Interviewer: The binder covers a largely hydrophobic surface on a DUF481 domain-containing protein from a Marinimicrobia bacterium.

The target sequence is MNLPFRVVLVLLSTNIYSQSIQNSFLTEANRSNYIKRGSLLSTSDIVQEIQSNKKVIVSYKVMNFDRDLLFAPVIAAKIKISWNLSFVGRTSAYNSQERSVQSYGWGLTFKPGKQLGNSPWNFSFNSGTYRSYQKVTSSSVTTSIYRSINISKIKCIIGYSASEIKASDYSQSGFEKKHSLKETISLLSIGTMLSYKSINVVPKLSFGSNLSISSVELQRQF

The starting design, a 64-residue minibinder, is MSKMSLESLLFYYRILQAMKKEVKKMLEDDPDDEEAKTVLKGLEAMEKIVKIMLAEHLEEEAKQ

Computed backbone of the complex, before any changes:
């Protein structure tokens, strides 16, 4: 078995296991966190640059938002538009105990500098939509800056993102007015970009004032 | 402020260990696989970060 297959099996097992035993229940406190986490899922980015001789990155990511133990899956693709501009599309859907979760999003990534320059910087704009069981909907925008750094032969990433979330929550029964939320979340991220042949593995941690995210992403470029 | 819970840290640590184990198996089959060696070092770096976070978690509980 090669590296991509073995790592995929690990990530799929983690996702299946978390969905079968960590089915969340909704309380007032859990609802606010659930909305924030789903919204951030819908704007998650592919930080890796598309290599000069490639046009597309396809990725599979699992994301864990602290205390839920839910490793939510995200499938995404990044497509090169020009030497400094790429388009990202993403989707996530899963079903757990009478609740469906659906999200999708898109984004643009920009590499600053000159066409033949090797800028370590990456800027991105990502927009997304999240919906859970017809009771929660959100739209969100995330702007990010990432920098790659080589430390002892290991390619590392450090990043900052700011997200603006607008959500509506109708999960309380009755005909009452919807509960609207508007929040801004800032995250500091660290991770490594590990390459094996045409496959990348990207473990990453992100930290904010009131939440933390852990993730592992598998990528292949074409 | 907000920190990953002990349970989430342990789950993420276990994921990193599972990936390290699979890479080590690849290195048993081909000890000269330089790409696999680099992947292993990267996973070890992330594991060290998680271990530091686990240690900080235990210190905060000891201050109670």
């Amino acid at each position: 078995m090669n590296l991509p297959f073995r790592v995929v099996l690990v990530l799929l097992s983690t996702n299946i296991y978390s969905q079968s035993i960590q089915n969340s229940f909704l309380t007032e406190a859990n609802r606010s966190n659930y909305i924030k986490r789903g919204s951030l899922l819908s704007t998650s980015d592919i930080v890796q640059e598309i290599q000069s001789n490639k046009k597309v990155i396809v990725s599979y990511k699992v994301m864990n938002f602290d205390r839920d133990l839910l490793f939510a899956p995200v499938i995404a693709a990044k497509i090169k538009i020009s030497w400094n501009l790429s388009f990202v599309g993403r989707t996530s859907a899963y079903n757990s105990q009478e609740r469906s979760v659906q999200s999708y999003g898109w984004g643009l990534t920009f590499k600053p500098g000159k066409q033949l320059g090797n800028s370590p910087w990456n800027f991105s704009f990502n927009s997304g939509t999240y919906r859970s069981y017809q009771k929660v909907t959100s739209s969100s925008v995330t702007t990010s800056i990432y920098r790659s750094i080589n430390i002892s032969k290991i390619k590392c990433i450090i990043g900052y993102s700011a997200s603006e979330i607008k959500a509506s929550d109708y999960s309380q029964s009755g005909f009452e007015k919807k509960h609207s939320l508007k929040e801004t979340i800032s995250l500091l991220s660290i991770g490594t970009m590990l390459s094996y042949k045409s496959i990348n593995v990207v473990p990453k941690l992100s930290f904010g004032s009131n939440l933390s995210i852990s993730s592992v992403e598998l990528q292949r470029q074409f | 402020m907000s920190k990953m819970s002990l349970e989430s840290l342990l789950f993420y640590y276990r994921i990193l260990q599972a990936m390290k184990k699979e890479v080590k198996k690849m290195l048993e089959d081909d000890p000269d696989d330089e790409e696999a060696k680099t992947v292993l070092k990267g996973l070890e770096a992330m594991e060290k970060i998680v271990k530091i976070m686990l240690a900080e978690h235990l210190e905060e509980e000891a201050k109670q």

How do they fit together?

Designer: The binder's two helices lie against the target's N-terminal helix and several strands, while its N-terminal tail reaches the neighbouring loops. Every structure and outcome here is computed, with each effect taken from a comparison of modelled interfaces, so nothing is measured.

Interviewer: What does Y12N do in the binder's first helix?

Designer: Predicted affinity falls sharply. Tyr12 lies against the target's Leu205, Ser214, Ser215 and Val216 and hydrogen-bonds to the backbones of Lys204 and Ser215. With asparagine, no reliable binding arrangement emerges, probably because it is too short to supply the packing or reach those backbone groups.

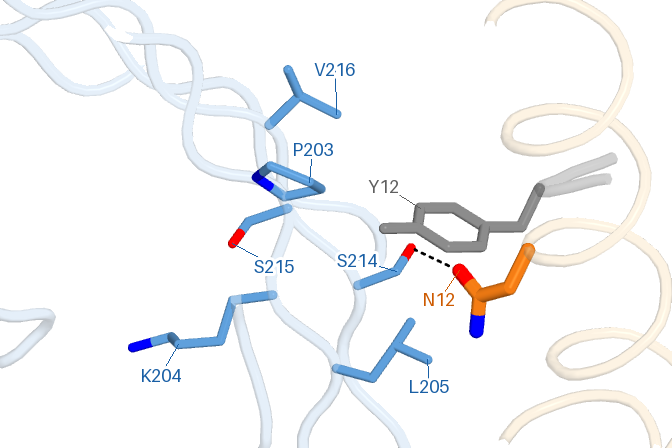
Y12N near the target's Lys204, Leu205, Ser215 and Val216, with the old side chain gray, the new one orange and target residues blue. Dashes in these pictures mark polar contacts in a single prediction; the text counts only contacts that most of the models share.

Interviewer: And E35D, in the second helix?

Designer: Predicted affinity falls. Glu35 rests on the target's Tyr196 and Lys197 and hydrogen-bonds to the Lys197 backbone. Aspartate keeps the charge but is one carbon shorter, and the binder's placement becomes uncertain. Reach seems to matter.

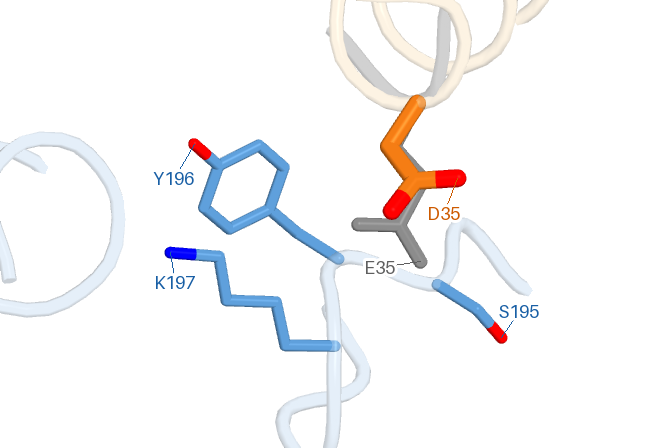
E35D beside the target's Tyr196 and Lys197.

Interviewer: What about M4Y in the tail?

Designer: It brings a large fall in predicted affinity. Met4 touches the target's Ser212, and the tyrosine design has no dependable fit. A rigid ring may not settle where a flexible chain can.

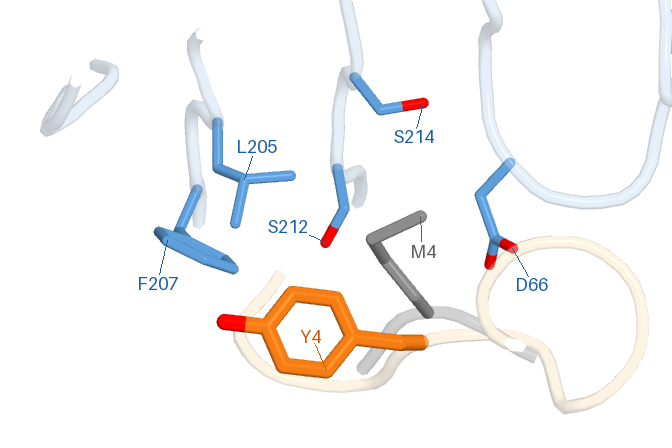
M4Y overlaid on the earlier pose, near the target's Phe207, Ser212 and Ser214.

Interviewer: Suppose D29H and A36G come together, one in each helix.

Designer: Predicted affinity falls. Asp29 has no stable target contact and Ala36 only grazes the target's Tyr196, so contacts hardly explain why the pose becomes uncertain. Glycine may loosen the helix, but the two edits cannot be separated.

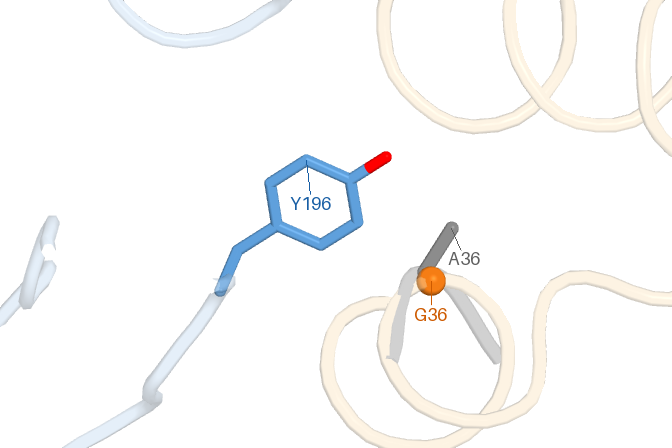
A36G beside the target's Tyr196.

Interviewer: How does E35V fare?

Designer: Here predicted affinity falls steeply, and the docking is unreliable. Valine's side chain cannot make glutamate's hydrogen bond to the target's Lys197. Together with the aspartate result, this suggests a need for both length and a polar tip.

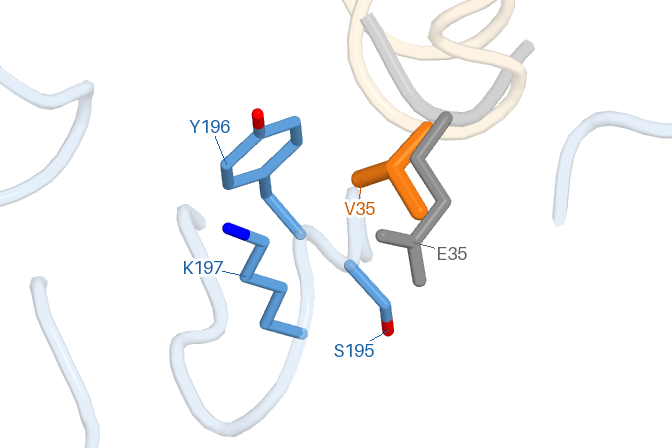
E35V overlaid on the earlier pose, near the target's Tyr196 and Lys197.

Interviewer: What about V39P with V50F, both in the second helix?

Designer: Predicted affinity falls a long way. Val39 sits against the target's Leu194, and Val50 just brushes Leu205. The edited binder finds no convincing position. Proline can disrupt a helix and phenylalanine may crowd its neighbours, so either could be responsible.

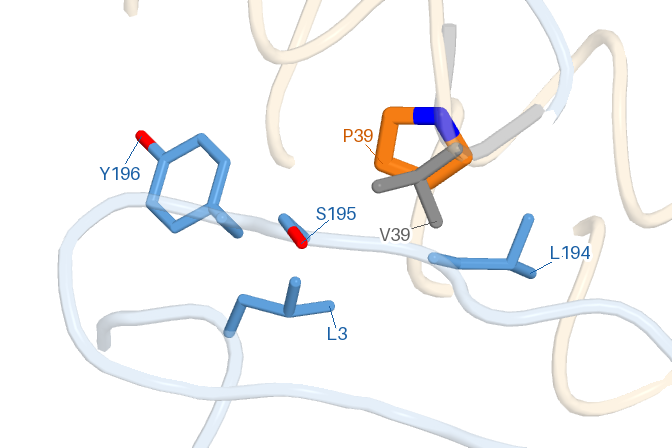
V39P overlaid on the earlier pose, near the target's Leu3, Leu194 and Tyr196.

Interviewer: And S2D in the tail, with E22Q in the first helix?

Designer: The fall in predicted affinity is large. Ser2 makes a backbone hydrogen bond with the target's Ser209 and touches Asn210, while Glu22 forms a salt bridge with the target's Arg6. No trustworthy pose remains. Glutamine lacks the charge for that bridge, although the new charge in the tail could also contribute.

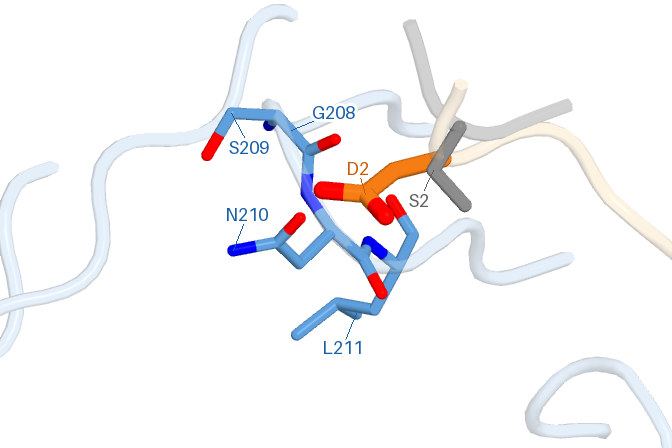
S2D overlaid on the earlier pose, near the target's Ser209 and Asn210.

Interviewer: What happens with M1N, at the binder's tip?

Designer: Predicted affinity is about the same, so the starting design remains the current lead. Methionine skims the target's Ser209, and asparagine skims Ser209 and Asn210. Neither appears to contribute much.

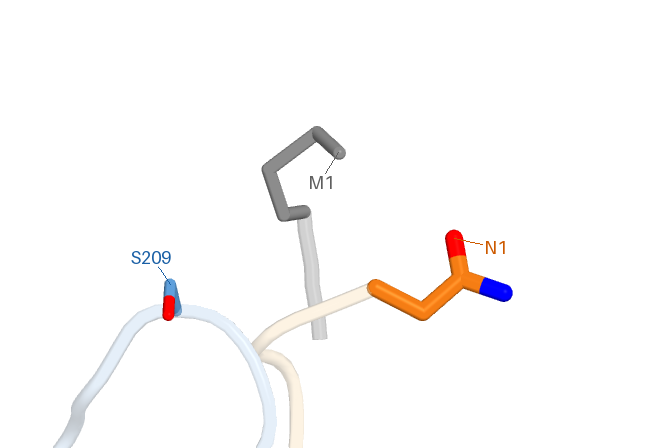
M1N beside the target's Ser209.

Interviewer: How about Y12A together with A36I?

Designer: Predicted affinity falls heavily, with no credible pose. Alanine removes the ring and hydroxyl that Tyr12 presents to the target's strands, a likely cause given Y12N. Isoleucine also adds bulk near the target's Tyr196, and its share is unknown.

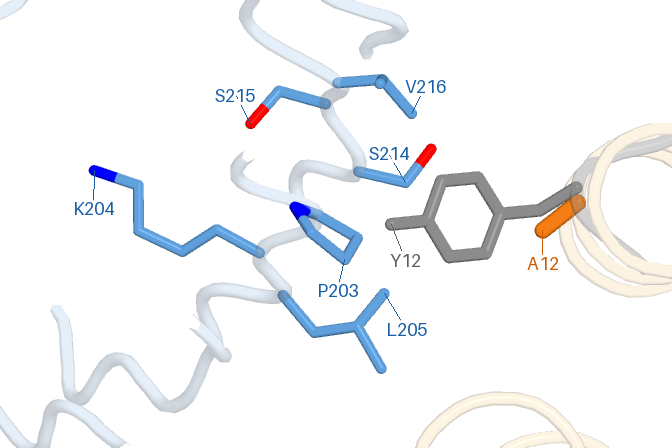
Y12A overlaid on the earlier pose, near the target's Lys204, Leu205, Ser215 and Val216.

Interviewer: What does S8Q do in the first helix?

Designer: It causes a steep fall in predicted affinity. Ser8 hydrogen-bonds to the target's Asp66 and the backbone of Arg67. Glutamine can form hydrogen bonds too, yet the binder's position becomes unclear, suggesting that the longer chain does not fit.

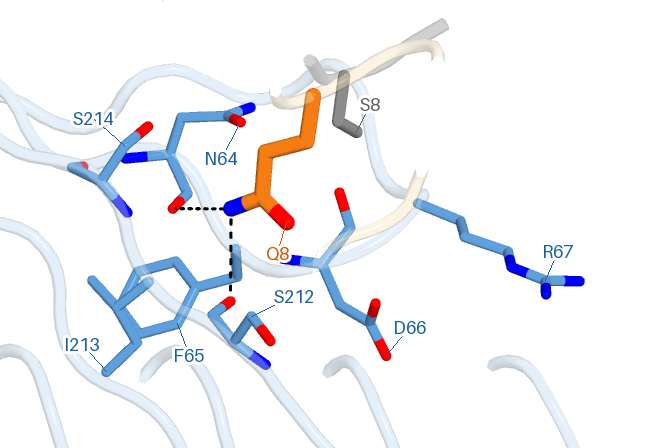
S8Q near the target's Asn64, Asp66 and Arg67.

Interviewer: And D29Q alone?

Designer: Predicted affinity holds about level, and the edit is not kept. Neither residue has a lasting target contact. This makes A36G the likelier cause in the earlier pair, though histidine need not behave like glutamine.

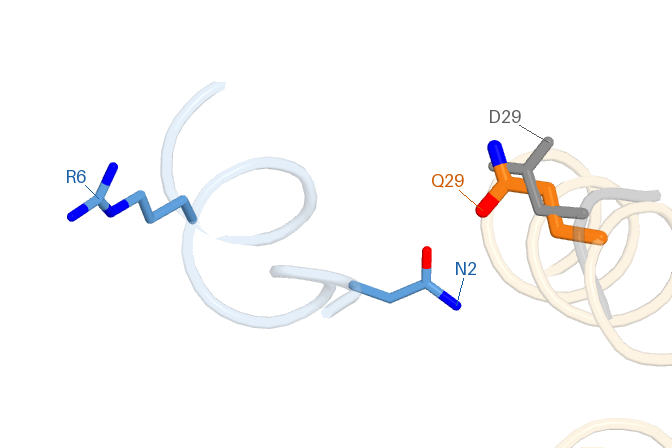
D29Q with the target's Asn2 and Arg6.

Interviewer: What about E22L?

Designer: Predicted affinity falls sharply. Leucine cannot replace the salt bridge between Glu22 and the target's Arg6, and the complex loses its well-defined pose. Since this edit comes alone, it is firmer evidence that the acidic side chain matters.

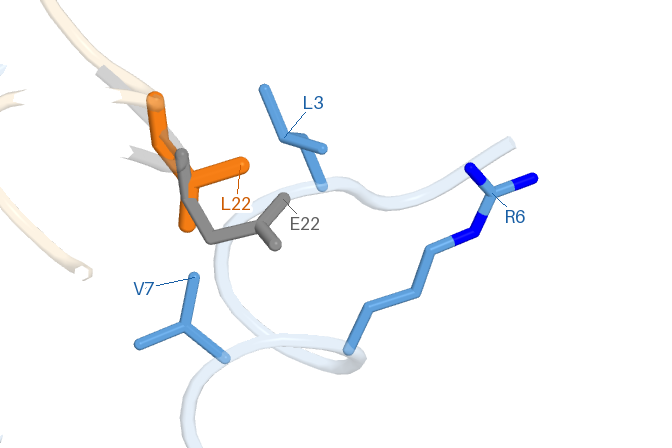
E22L near the target's Leu3, Arg6 and Val7.

Interviewer: How does M19I turn out, in the same helix?

Designer: Predicted affinity rises, making this the current lead. Met19 touches the target's Val216, whereas Ile19 meets Val10 on the target's helix. Elsewhere, the binder's Met4, Phe11 and Tyr12 gain contacts with the target's Ser214, Ser18 and Phe71 respectively, while Ser8 loses its hydrogen bond to Asp66. The branched side chain may let the whole helix sit more snugly.

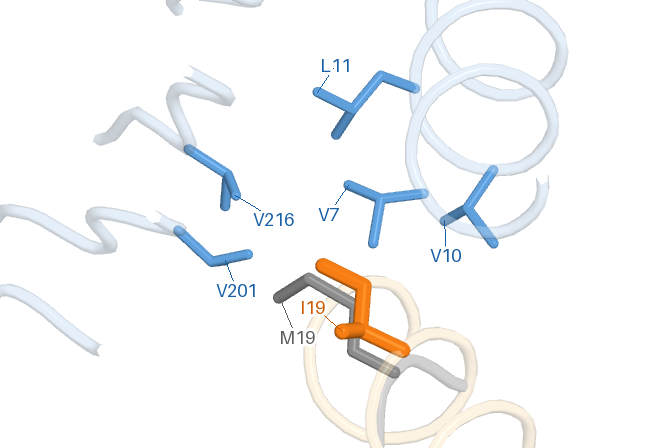
M19I among the target's Val7, Val10, Leu11 and Val216.

Interviewer: What does S8L do to that lead?

Designer: Predicted affinity falls markedly. In the current lead, Ser8 hydrogen-bonds to the target's Asn64. Leucine cannot do that, and no secure pose emerges. Larger polar and nonpolar replacements both fare poorly, which points to a tight space suited to a small hydroxyl-bearing residue.

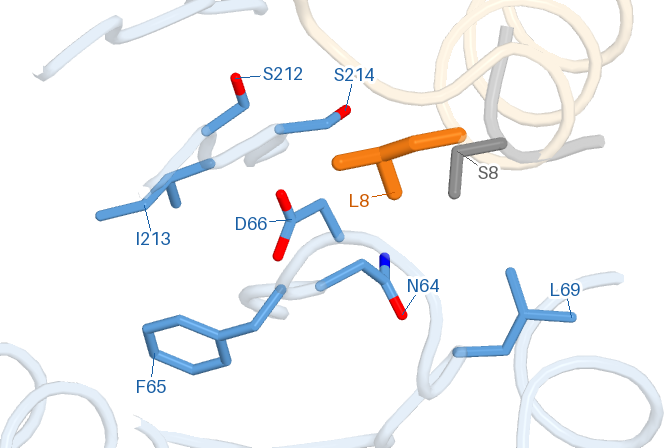
S8L near the target's Asn64, Asp66 and Leu69.

Interviewer: And A18V, also in the first helix?

Designer: The result is a large fall in predicted affinity. Both residues touch the target's Val10. The binder's Met4 gains contact with the target's Leu205 and Ser8 regains its bond to Asp66, but Ser2 loses a backbone bond to Gly208 and contacts with Asn210 and Leu211. Valine's bulk may shift the helix and unseat the tail, though the local contact does not explain the loss.

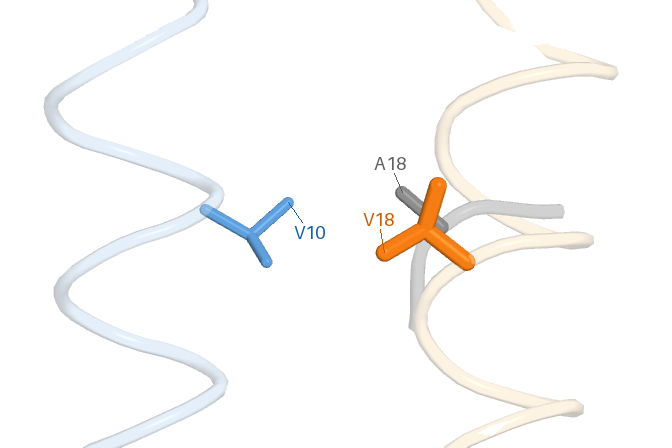
A18V beside the target's Val10.

Interviewer: What about S2N with M46F in the second helix?

Designer: Predicted affinity rises, and both edits join M19I in the current lead. Phe46 keeps methionine's contacts with the target's Thr192, Pro203 and Leu205 and adds Gly191 and Lys204, plausibly because a flat ring covers the strands well. Asn2 trades serine's bonds to the target's Gly208 and Ser212, and its Leu211 contact, for packing and a hydrogen bond at Ser209, while still touching Asn210. Neither edit can take the credit alone.

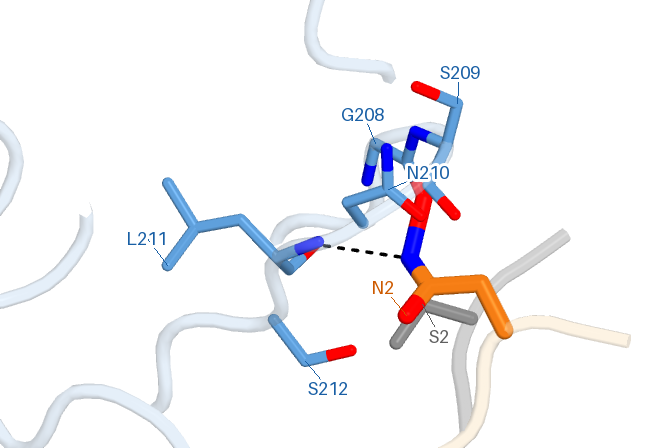
S2N beside the target's loop from Gly208 to Leu211, and Ser212.

Interviewer: And I15M, in the first helix?

Designer: Predicted affinity rises, so this becomes the current lead. Ile15 touches the target's Thr14 and Phe71, and Met15 keeps both while reaching Val62 and Val216. The binder's Ile19 exchanges contact with the target's Val7 for Val216, and Ser8 bonds to Asp66 again. The longer, flexible chain seems to fill the space between the target's helix and strands better.

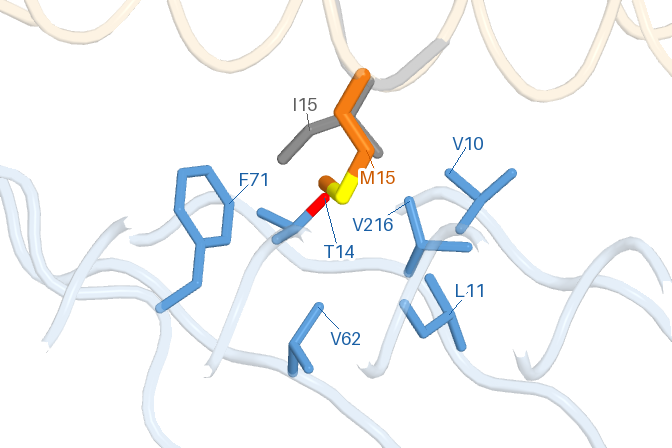
I15M among the target's Thr14, Val62, Phe71 and Val216.

Interviewer: Which design is best overall?

Designer: The one carrying S2N, I15M, M19I and M46F. Its modelled interface is confident, and its predicted affinity is far above that of the start.

Its sequence is MNKMSLESLLFYYRMLQAIKKEVKKMLEDDPDDEEAKTVLKGLEAFEKIVKIMLAEHLEEEAKQ

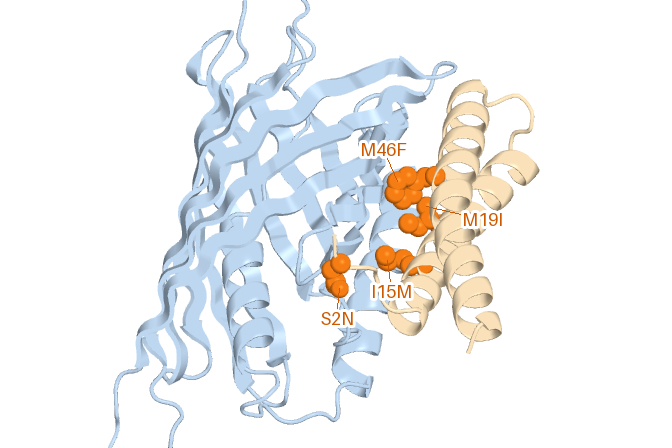
The final complex, with the target pale blue, the binder pale orange and the side chains that differ from the start as orange spheres.

Interviewer: What does this target want from a binder?

Designer: The predictions favor a hydrophobic centre held by well-placed polar contacts. On the binder, that means Tyr12 against the target's strands, flexible Met15 reaching Val62 and Phe71, and branched Ile19 between Val10 and Val216. Phe46 covers Pro203 and Leu205, though its benefit is seen only alongside Asn2. Phe11, Val39, Leu43, Ile49 and Met53 extend the binder's packing, but none is tested alone.

Around that centre, they favor small Ser8 by the target's Asp66, acidic Glu22 against Arg6, and full-length Glu35 reaching the Lys197 backbone. Binder positions 1 and 29 tolerate asparagine and glutamine respectively. The predictions argue against shrinking Tyr12, shortening Glu35, removing the charge of Glu22, or adding bulk at binder positions 4, 8 and 18. More tentatively, they discourage proline or glycine within the second helix.